Student: What makes this site hard to bind, chemically?

Tutor: The target is a glucosaminidase domain-containing protein from Dielma fastidiosa. The face in question mixes greasy and aromatic side chains with acidic ones and an asparagine. A binder has to cover the greasy part while still answering the charges and polar groups around it.

Student: These are the two chains I have, the second being an 87-residue minibinder.
Target: MTNSGVDAPVDQVITPYDKIECFIVEKGLSLSIPNFYILALDYEIDPAFALATWILETGWGKDEGWQTRNNPGGIKCGETYCAFASKDEGLAMMFYTLHQYTHGLISWIGTKTTISEIRNTWNPASDDSTQIYQLMKEIIKS
Starting binder: DERELYEALDRLEDAFDSGDEEAEEDALEELEELLKRAPDLSRKVRIALALILALYGDGRSPDAKEAVRLVKRIMERAMKEEEERRR

The predicted pose of the binder on its target:
């Protein structure tokens, strides 16, 4: 595998389904695998990057934001975190946010396409792009 | 040609709903032939269709059915956007 580092784009590579499935099953993650993968295809995000993001944002699926609020993207509704009606809806919103970054749909943010660009926009207080990259490597190896 | 592919997926979904294995196999053969003739398909659609075929071949029909439904939604949105662009 080539080592692309944190400057790798998140919208160019499509990690194969079997690697995503193998990792989710091996780690016992609470995700619908076909739905997760097809959302990634639909919003044009590398499923490995999306999975790493989900892992970090939800604490491997154990965070209250995922378990009770169905909000893996940490999306705010006013001053509080949104609660979505279903896990599928919350995932779609997470992917939509990533899609907005890669397509420049938020004018004051602009277009963000690399691991580091997206993570520094998503979490400006703490640079977690290396952690995301390391998780992606583990996903791709599986 | 996307309409023809969409209709093939619709027939496959109907076959899954009915449980008619022969209809499933016929619809999958139709889908495979359309994939050979339609090199213009977007990358995401091509990968999603290959996934449907792989899941079915592995005996994972419920997962294949879910994937068919989701791919149909992707294609519906793309066809609607293309129609709006032409108006």
């Amino acid at each position: 595998m080539t080592n692309s580092g944190v400057d790798a784009p998140v919208d160019q590579v499509i990690t194969p389904y079997d690697k995503i499935e193998c990792f989710i099953v091996e780690k016992g993650l609470s995700l619908s695998i076909p739905n997760f993968y097809i959302l990634a295809l639909d919003y044009e995000i590398d499923p490995a990057f999306a999975l790493a993001t989900w892992i970090l944002e939800t604490g491997w699926g154990k965070d209250e934001g995922w378990q009770t609020r169905n909000n893996p993207g940490g999306i705010k509704c006013g001053e509080t975190y949104c609660a979505f009606a279903s896990k599928d809806e919350g995932l779609a919103m997470m992917f939509y946010t990533l899609h907005q970054y890669t397509h420049g749909l938020i004018s004051w943010i602009g277009t963000k396409t690399t691991i580091s660009e997206i993570r520094n926009t998503w979490n400006p207080a703490s640079d977690d792009s290396t952690q995301i990259y390391q998780l992606m490597k583990e996903i791709i190896k599986s | 040609d996307e309409r023809e592919l969409y209709e093939a997926l619709d027939r496959l979904e109907d076959a899954f709903d009915s449980g008619d294995e022969e209809a499933e196999e016929d619809a999958l053969e139709e889908l495979e032939e359309l994939l050979k003739r339609a090199p213009d398909l977007s990358r995401k659609v091509r990968i999603a269709l290959a996934l449907i075929l792989a899941l079915y071949g592995d005996g994972r029909s419920p997962d294949a059915k879910e994937a068919v439904r989701l791919v149909k939604r992707i294609m519906e949105r793309a066809m609607k956007e293309e129609e709006e662009r032409r108006r």

Tutor: In the starting model, the binder's helices 3 and 4 do most of the work. On helix 3, Lys44 pairs with the target's Asp42 and Glu44, Ile47 covers Ile14 and Leu41, and Leu51 lies against Tyr17. Arg60, in the loop between the helices, pairs with Glu21. On helix 4, Arg77 pairs with Asp42. Keep in mind that all of this is computed: a model supplies both the structures and the verdicts, and no assay has tested them.

Student: The baseline is then the starting design. Take Leu55Phe/Leu70Ser. Leu55, on helix 3, only grazes the target's Tyr17, while Leu70, on helix 4, rests on Ile38. Does this pair make the binder stick better?

Tutor: Yes, by a large margin, according to the prediction, so both substitutions are carried forward. Phe55 now covers Tyr17 and Pro34, and Ser70 hydrogen-bonds to Asn35 while still touching Ile38. A larger aromatic and a polar group beside asparagine both seem to suit their places, but the pair can't tell us which matters more.

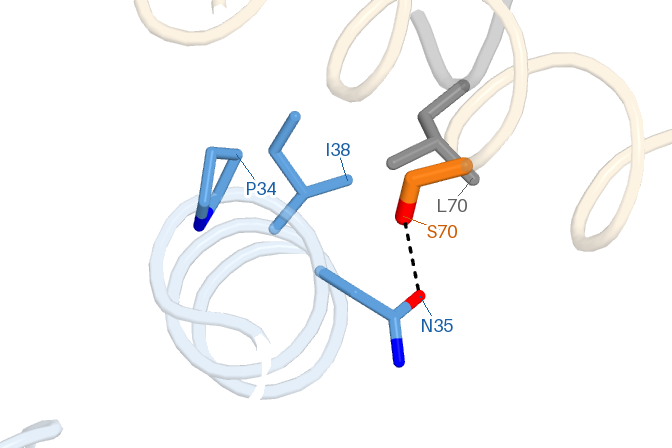
Leu70Ser beside the target's Pro34, Asn35 and Ile38, with the old side chain in gray, the new one in orange and the target's residues in blue. Here and below, any dashes link polar atoms that lie close in one sampled model; only those that persist from model to model count as bonds in the text.

Student: Next, Ala48Pro/Arg60Tyr. Ala48, on helix 3, makes slight contact with the target's Leu41, and loop residue Arg60 has its salt bridge with Glu21. How would you rate the change?

Tutor: Harmful, most likely, and severely so. The baseline stays. The model finds no placement it trusts, so there are no new contacts to read. Proline tends to disrupt the middle of a helix, which may be part of the trouble.

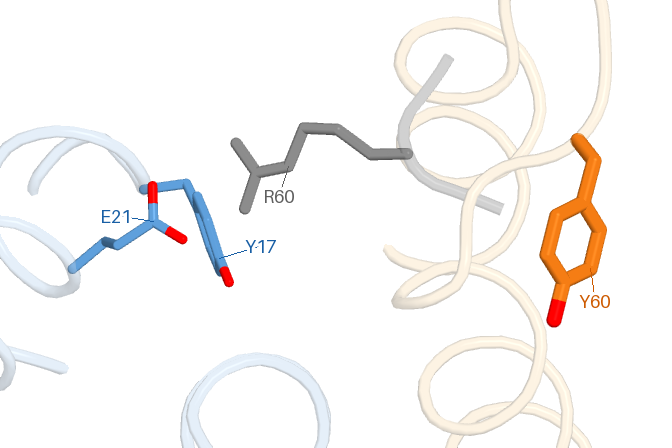
Arg60Tyr laid onto the earlier design's pose, near the target's Tyr17 and Glu21.

Student: Now two neighbors on helix 4, Arg73His/Ile74Arg. Arg73 hydrogen-bonds to the target's Asn35 and forms a salt bridge with Asp88. Ile74 covers Ile38, Leu39 and Asp42. Would you expect the variant to loosen the hold?

Tutor: Yes, the hold is predicted to loosen greatly, and neither substitution is kept. The pose is too uncertain to interpret. One plausible reason is that Arg74 puts a charge where a greasy side chain had been covering Ile38 and Leu39.

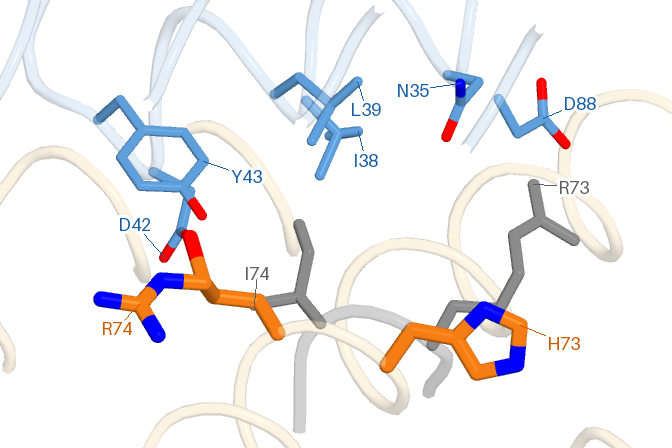
Arg73His and Ile74Arg, with the target's Asn35, Ile38, Leu39, Asp42, Tyr43 and Asp88.

Student: Here is a single one, Lys44Arg on helix 3. Lys44 touches the target's Leu41 and Asp42, hydrogen-bonds to the backbone of Asp42 and pairs with its charge. Does arginine improve binding?

Tutor: No, the prediction is that it makes binding worse, so Lys44 stays. Arg44 keeps Leu41 and the backbone hydrogen bond but loses the salt bridge with Asp42. That lost charge pair probably accounts for some of the drop.

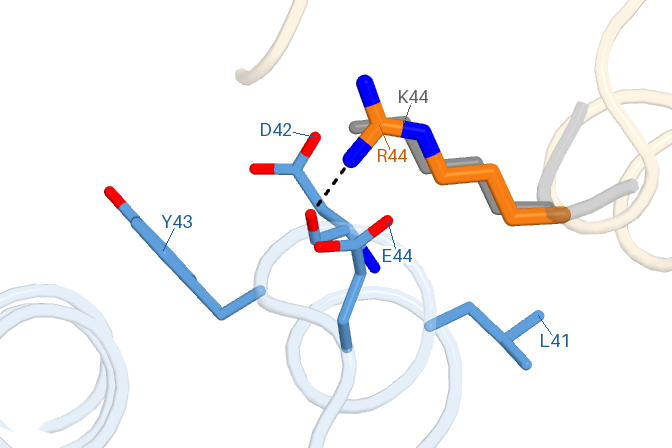
Lys44Arg, with the target's Leu41, Asp42, Tyr43 and Glu44.

Student: Then Lys44Arg/Arg73Ala/Ile74Phe. The old residues are the ones we have just met: Lys44 on Asp42, Arg73 on Asn35 and Asp88, and Ile74 on Ile38, Leu39 and Asp42. Your rating?

Tutor: Harmful, most likely, and by a wide margin. The baseline is unchanged. The model can't place this variant with confidence. Alanine removes the charge and the hydrogen-bonding group of Arg73, which may contribute, but three changes at once hide the culprit.

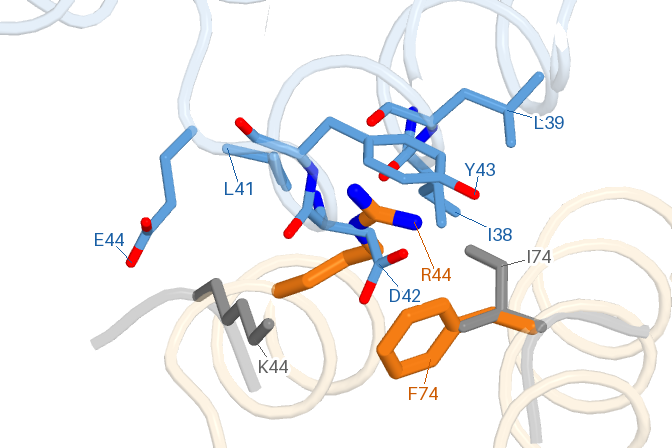
Lys44Arg and Ile74Phe laid onto the earlier design's pose, with the target's Ile38, Leu39, Leu41, Asp42, Tyr43 and Glu44.

Student: What about Leu51Gln/Ile74Leu? Leu51, on helix 3, lies against the target's Tyr17, and Ile74 still covers Ile38, Leu39 and Asp42. Does that loosen the binder's grip?

Tutor: Yes, very much, as modelled, and the baseline holds. Again there is no reliable pose. Glutamine is polar where leucine gave Tyr17 a greasy partner, so that swap is a reasonable suspect, though not an isolated one.

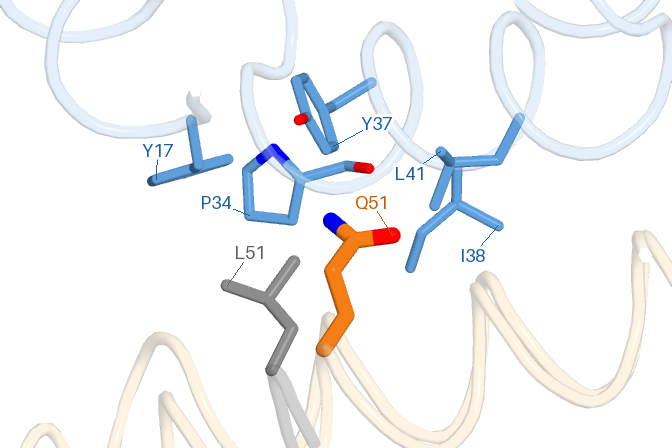
Leu51Gln laid onto the earlier design's pose, near the target's Tyr17, Pro34, Tyr37, Ile38 and Leu41.

Student: Lys44Leu/Leu51Ile/Ala67Gly, then. Lys44 pairs with the target's Asp42, Leu51 lies on Tyr17, and Ala67, on helix 4, lightly brushes Pro34 and Ile38. Is the binder better for it?

Tutor: No, predicted binding is far worse, and none of the three is adopted. No dependable contacts emerge. Leu44 has no charge to offer Asp42, which could explain part of the loss.

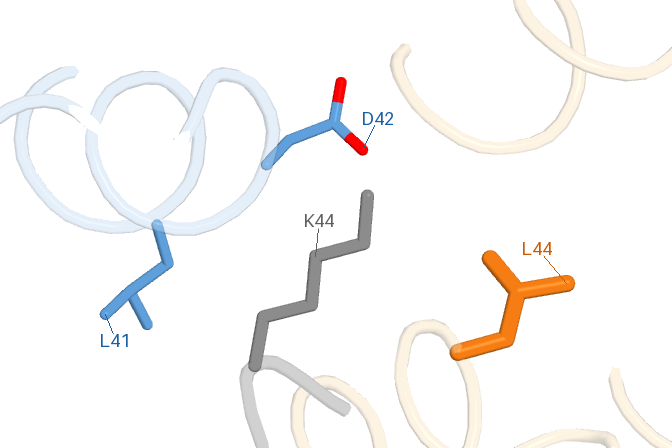
Lys44Leu laid onto the earlier design's pose, with the target's Leu41 and Asp42.

Student: Please rate Ala48Val/Phe55Ile/Arg77Ile. Ala48 barely reaches the target's Leu41, Phe55 covers Tyr17 and Pro34, and Arg77, on helix 4, currently pairs with Asp88.

Tutor: Harmful, most likely, with a large predicted loss, so the baseline remains. The interface can't be read with any confidence. The variant gives up both an aromatic ring and a positive charge, and either could hurt.

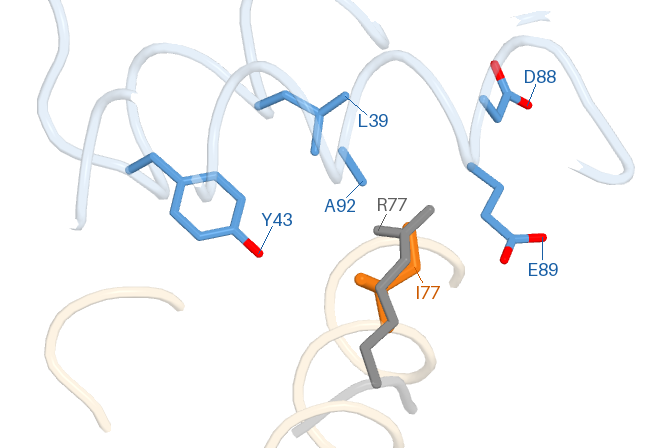
Arg77Ile, with the target's Leu39, Tyr43, Asp88, Glu89 and Ala92.

Student: Now Lys44Arg/Gly57Ala/Ile74Phe. Lys44 and Ile74 have the contacts we've described, while Gly57, on helix 3, has no steady contact with the target. Would this loosen the hold?

Tutor: No, it is predicted to tighten it, and all three substitutions join the baseline. Arg44 now touches the target's Leu41 and pairs with Glu44, and Phe74 rests on Asp42. Elsewhere, Arg77 shifts its salt bridge from Asp88 to Asp42, and Glu66 gains a hydrogen bond to the backbone of Asn35. Arg44 was unfavorable alone, so its new charge partner may matter here, but the trio doesn't say how much each change gives.

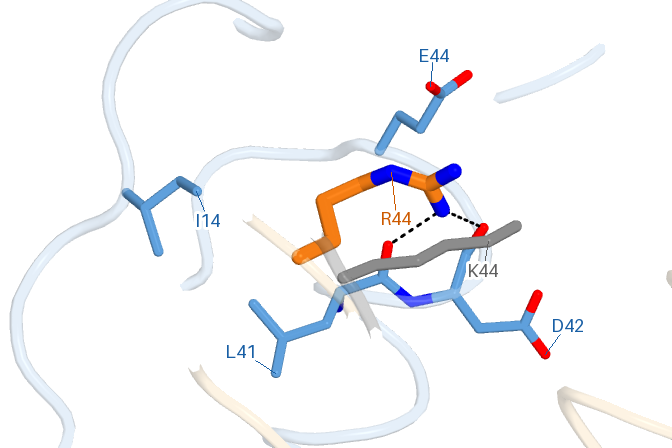
Lys44Arg, with the target's Ile14, Leu41, Asp42 and Glu44.

Student: From that new baseline, consider Glu66Trp/Arg73Lys on helix 4. Glu66 hydrogen-bonds to the target's Ser32 and to the backbone of Asn35, and it touches Pro34. Arg73 hydrogen-bonds to Asn35. Does the variant bind better?

Tutor: No, it is predicted to bind far worse, and the baseline stands. Trp66 touches only Asn35, and Lys73 has no steady contact. Ser70 also loses its hydrogen bond to Asn35. Tryptophan can't replace the two hydrogen bonds of Glu66, which probably costs something.

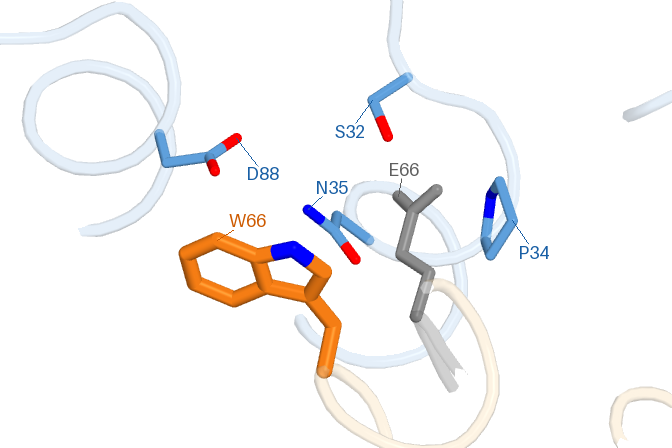
Glu66Trp, with the target's Ser32, Pro34, Asn35 and Asp88.

Student: Ala54Ser/Pro62Asp is different. Ala54 is on helix 3 and Pro62 on helix 4, and neither has a steady contact with the target. How do you rate it?

Tutor: Beneficial, most likely, so both changes are carried forward. Yet Ser54 and Asp62 don't meet the target either, and the contacts elsewhere look the same. Nothing at the interface explains the gain.

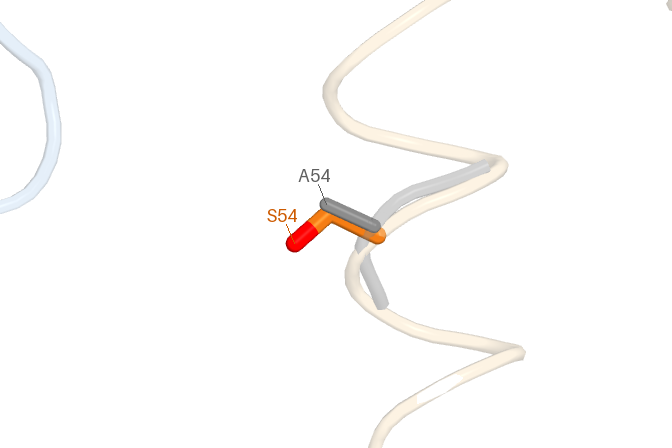
Ala54Ser, with no target residue close enough to be drawn.

Student: Phe74Leu is a single change on helix 4, where Phe74 rests against the target's Asp42. Would leucine loosen the binder's hold?

Tutor: Yes, by a lot, in the model's estimate, and Phe74 is kept. Leu74 touches both Ile38 and Asp42, so the local contacts don't look poorer. However, Glu66 loses its hydrogen bond to the backbone of Asn35, and Arg77 no longer rests on Tyr43. Losing the larger aromatic side chain may be what disturbs these neighbors.

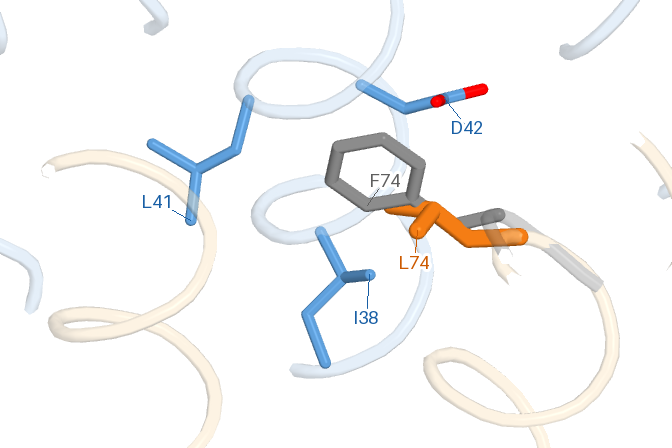
Phe74Leu, with the target's Ile38, Leu41 and Asp42.

Student: Glu2Leu is far from all that, on helix 1, with no steady target contact. Does it make the binder stick better?

Tutor: Yes, binding is predicted to improve, and Leu2 enters the baseline. It doesn't touch the target either, so the contacts offer no explanation.

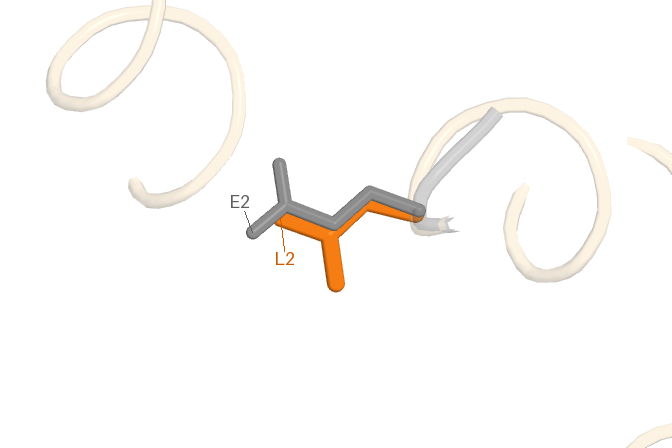
Glu2Leu, with no target residue close enough to be drawn.

Student: Your rating for Arg43Phe/Leu51Tyr/Glu66Asn? Arg43, on helix 3, just grazes the target's Ile14. Leu51 covers Tyr17 and Ile38, and Glu66 still holds Ser32, Pro34 and the backbone of Asn35.

Tutor: Harmful, most likely, and strongly so. The baseline doesn't move. With no trustworthy pose, the cause can't be assigned. Asparagine is shorter than glutamate and uncharged, so the contacts of Glu66 may be hard to keep.

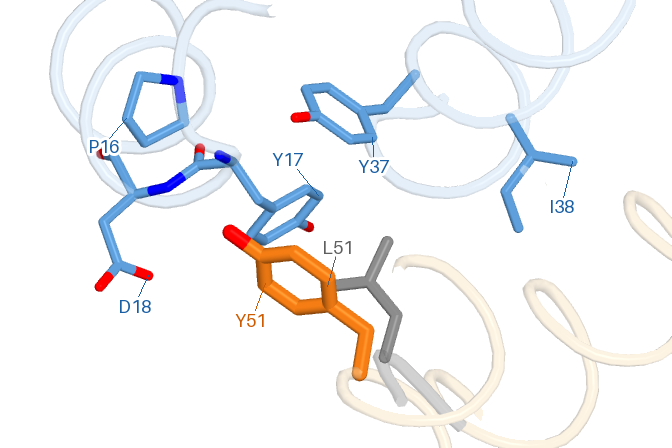
Leu51Tyr laid onto the earlier design's pose, near the target's Pro16, Tyr17, Asp18, Tyr37 and Ile38.

Student: Ser70Ala takes away the hydroxyl that hydrogen-bonds to the target's Asn35. Ser70 also touches Asn35 and Ile38. Would you expect a looser hold?

Tutor: No, the hold is predicted to stay about the same, so Ser70 simply remains. Ala70 still touches Asn35 and Ile38, and Glu66 now touches Asn35 too. The hydrogen bond from Ser70 therefore seems to add little by itself.

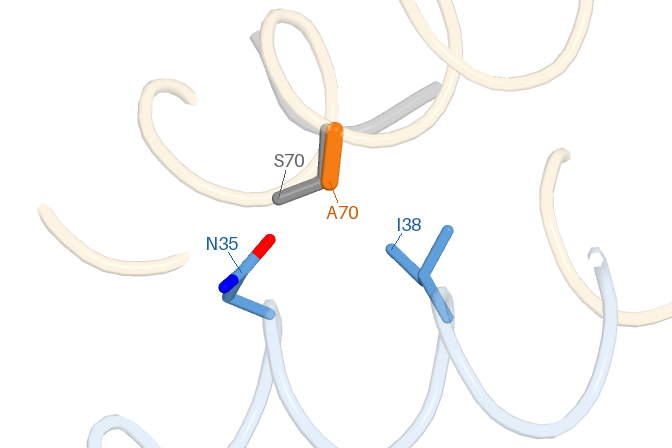
Ser70Ala, with the target's Asn35 and Ile38.

Student: Does Arg77Ser help? Arg77 pairs with the target's Asp42, and it hydrogen-bonds to Tyr43 and rests against it.

Tutor: No, binding is expected to get worse, and Arg77 stays. Ser77 hardly reaches Asp42 and leaves Tyr43 altogether. A short, uncharged side chain can't replace the salt bridge, which is the likeliest reason.

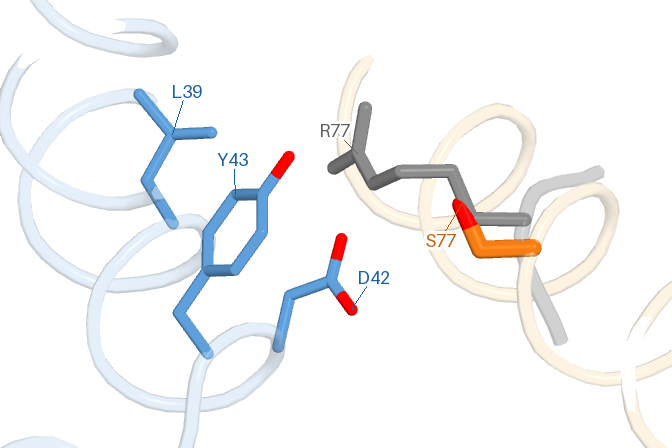
Arg77Ser, with the target's Leu39, Asp42 and Tyr43.

Student: How would you rate Ala48Gln/Leu51Ile, both on helix 3? Ala48 makes slight contact with the target's Leu41, and Leu51 covers Tyr17 and Ile38.

Tutor: Harmful, most likely, with a large predicted loss, and the baseline is kept. The model commits to no pose. Gln48 is bulkier and more polar than alanine beside Leu41, which might be a problem, but the pair leaves that open.

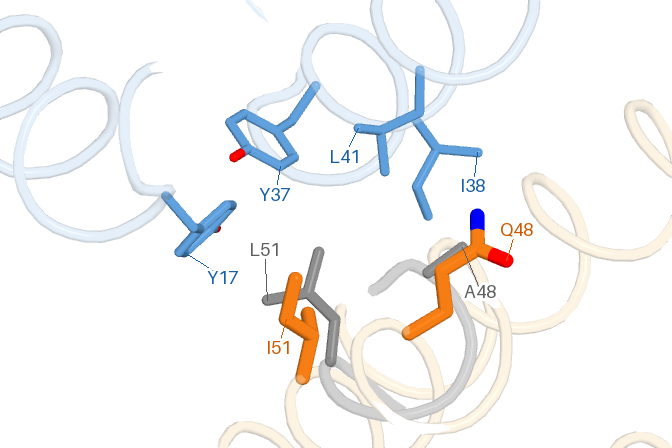
Ala48Gln and Leu51Ile laid onto the earlier design's pose, with the target's Tyr17, Tyr37, Ile38 and Leu41.

Student: Ala67Ser is a small change on helix 4, where Ala67 brushes the target's Pro34 and Ile38. Does it loosen anything?

Tutor: No, the predicted hold is essentially unchanged, and Ala67 stays. Ser67 brushes the same two residues, while Arg77 trades its hydrogen bond to Tyr43 for one to the backbone of Asp42. The two side chains are similar in size, which fits the result.

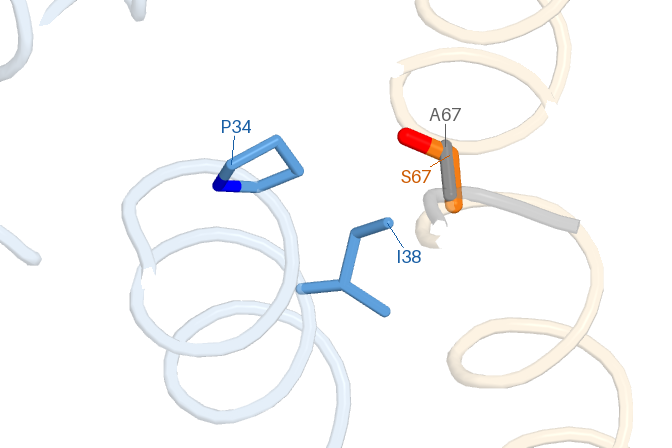
Ala67Ser, with the target's Pro34 and Ile38.

Student: And Phe74His? Phe74 now covers the target's Leu41 and Asp42. Does histidine improve binding?

Tutor: No, it is predicted to make binding worse, and Phe74 is retained. His74 touches Asp42 and Tyr43 but gives up Leu41. Arg77 swaps its salt bridge with Asp42 for one with Asp88, and Glu66 loses the backbone of Asn35. Histidine keeps an aromatic ring but is more polar, which probably suits Leu41 less.

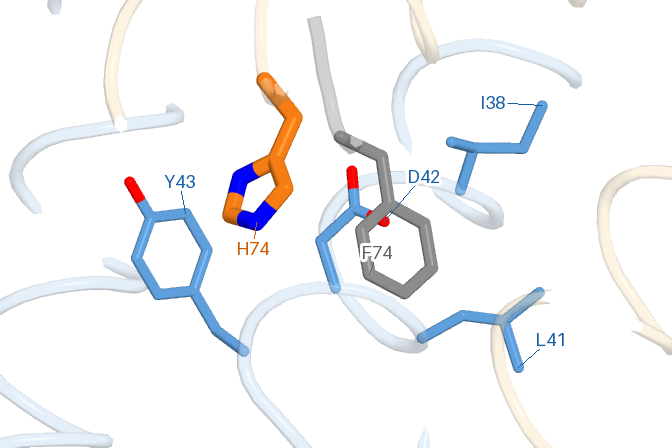
Phe74His, with the target's Ile38, Leu41, Asp42 and Tyr43.

Student: Which design comes out best overall?

Tutor: The current baseline, which is predicted to be far better than the start. It carries Glu2Leu, Lys44Arg, Ala54Ser, Leu55Phe, Gly57Ala, Pro62Asp, Leu70Ser and Ile74Phe.
Best design: DLRELYEALDRLEDAFDSGDEEAEEDALEELEELLKRAPDLSRRVRIALALILSFYADGRSDDAKEAVRSVKRFMERAMKEEEERRR

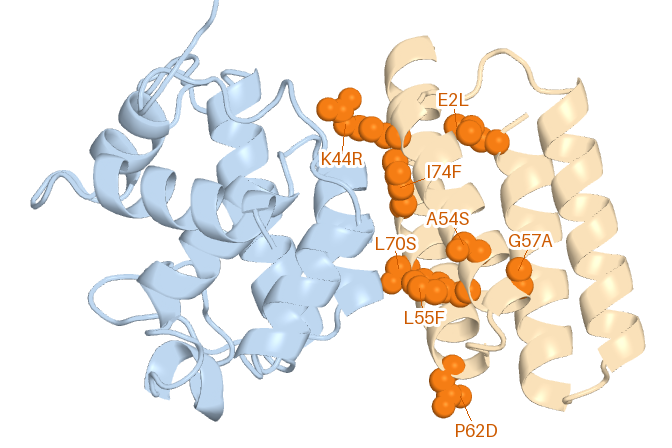
The whole final complex, with the target in pale blue, the binder in pale orange and the side chains that differ from the start as orange spheres.

Student: So what does this target want from a binder?

Tutor: On helix 3, the predictions favor greasy side chains facing the target's Tyr17, Pro34 and Ile38, namely Leu51 and Phe55. Every variant that changes Leu51 fails, though always alongside other substitutions, and Phe55 arrives together with Ser70. Position 44 calls for a positive charge near Asp42 and Glu44, but arginine is favored there only in company with Ala57 and Phe74.

On helix 4, the clearest evidence is at 74 and 77. Phe74 outdoes both leucine and histidine in single swaps, so a side chain both aromatic and greasy looks best. Arg77 outdoes serine, in keeping with the acidic Asp42. Position 70 accepts serine or alanine, and 67 accepts alanine or serine. Glu66 and Arg73, which hydrogen-bond around Asn35, look worth keeping, but they are never tested alone.

Student: And what should be avoided?

Tutor: The predictions speak against removing the charge at 77 or trimming Phe74. They also give reason for caution about changing Ala48, since proline, valine and glutamine there all appear in failing combinations. Finally, don't ignore positions away from the interface. Leu2 helps in the model, as does the Ser54 and Asp62 pair, for reasons the contacts don't show. Whether any of these designs really binds remains unknown.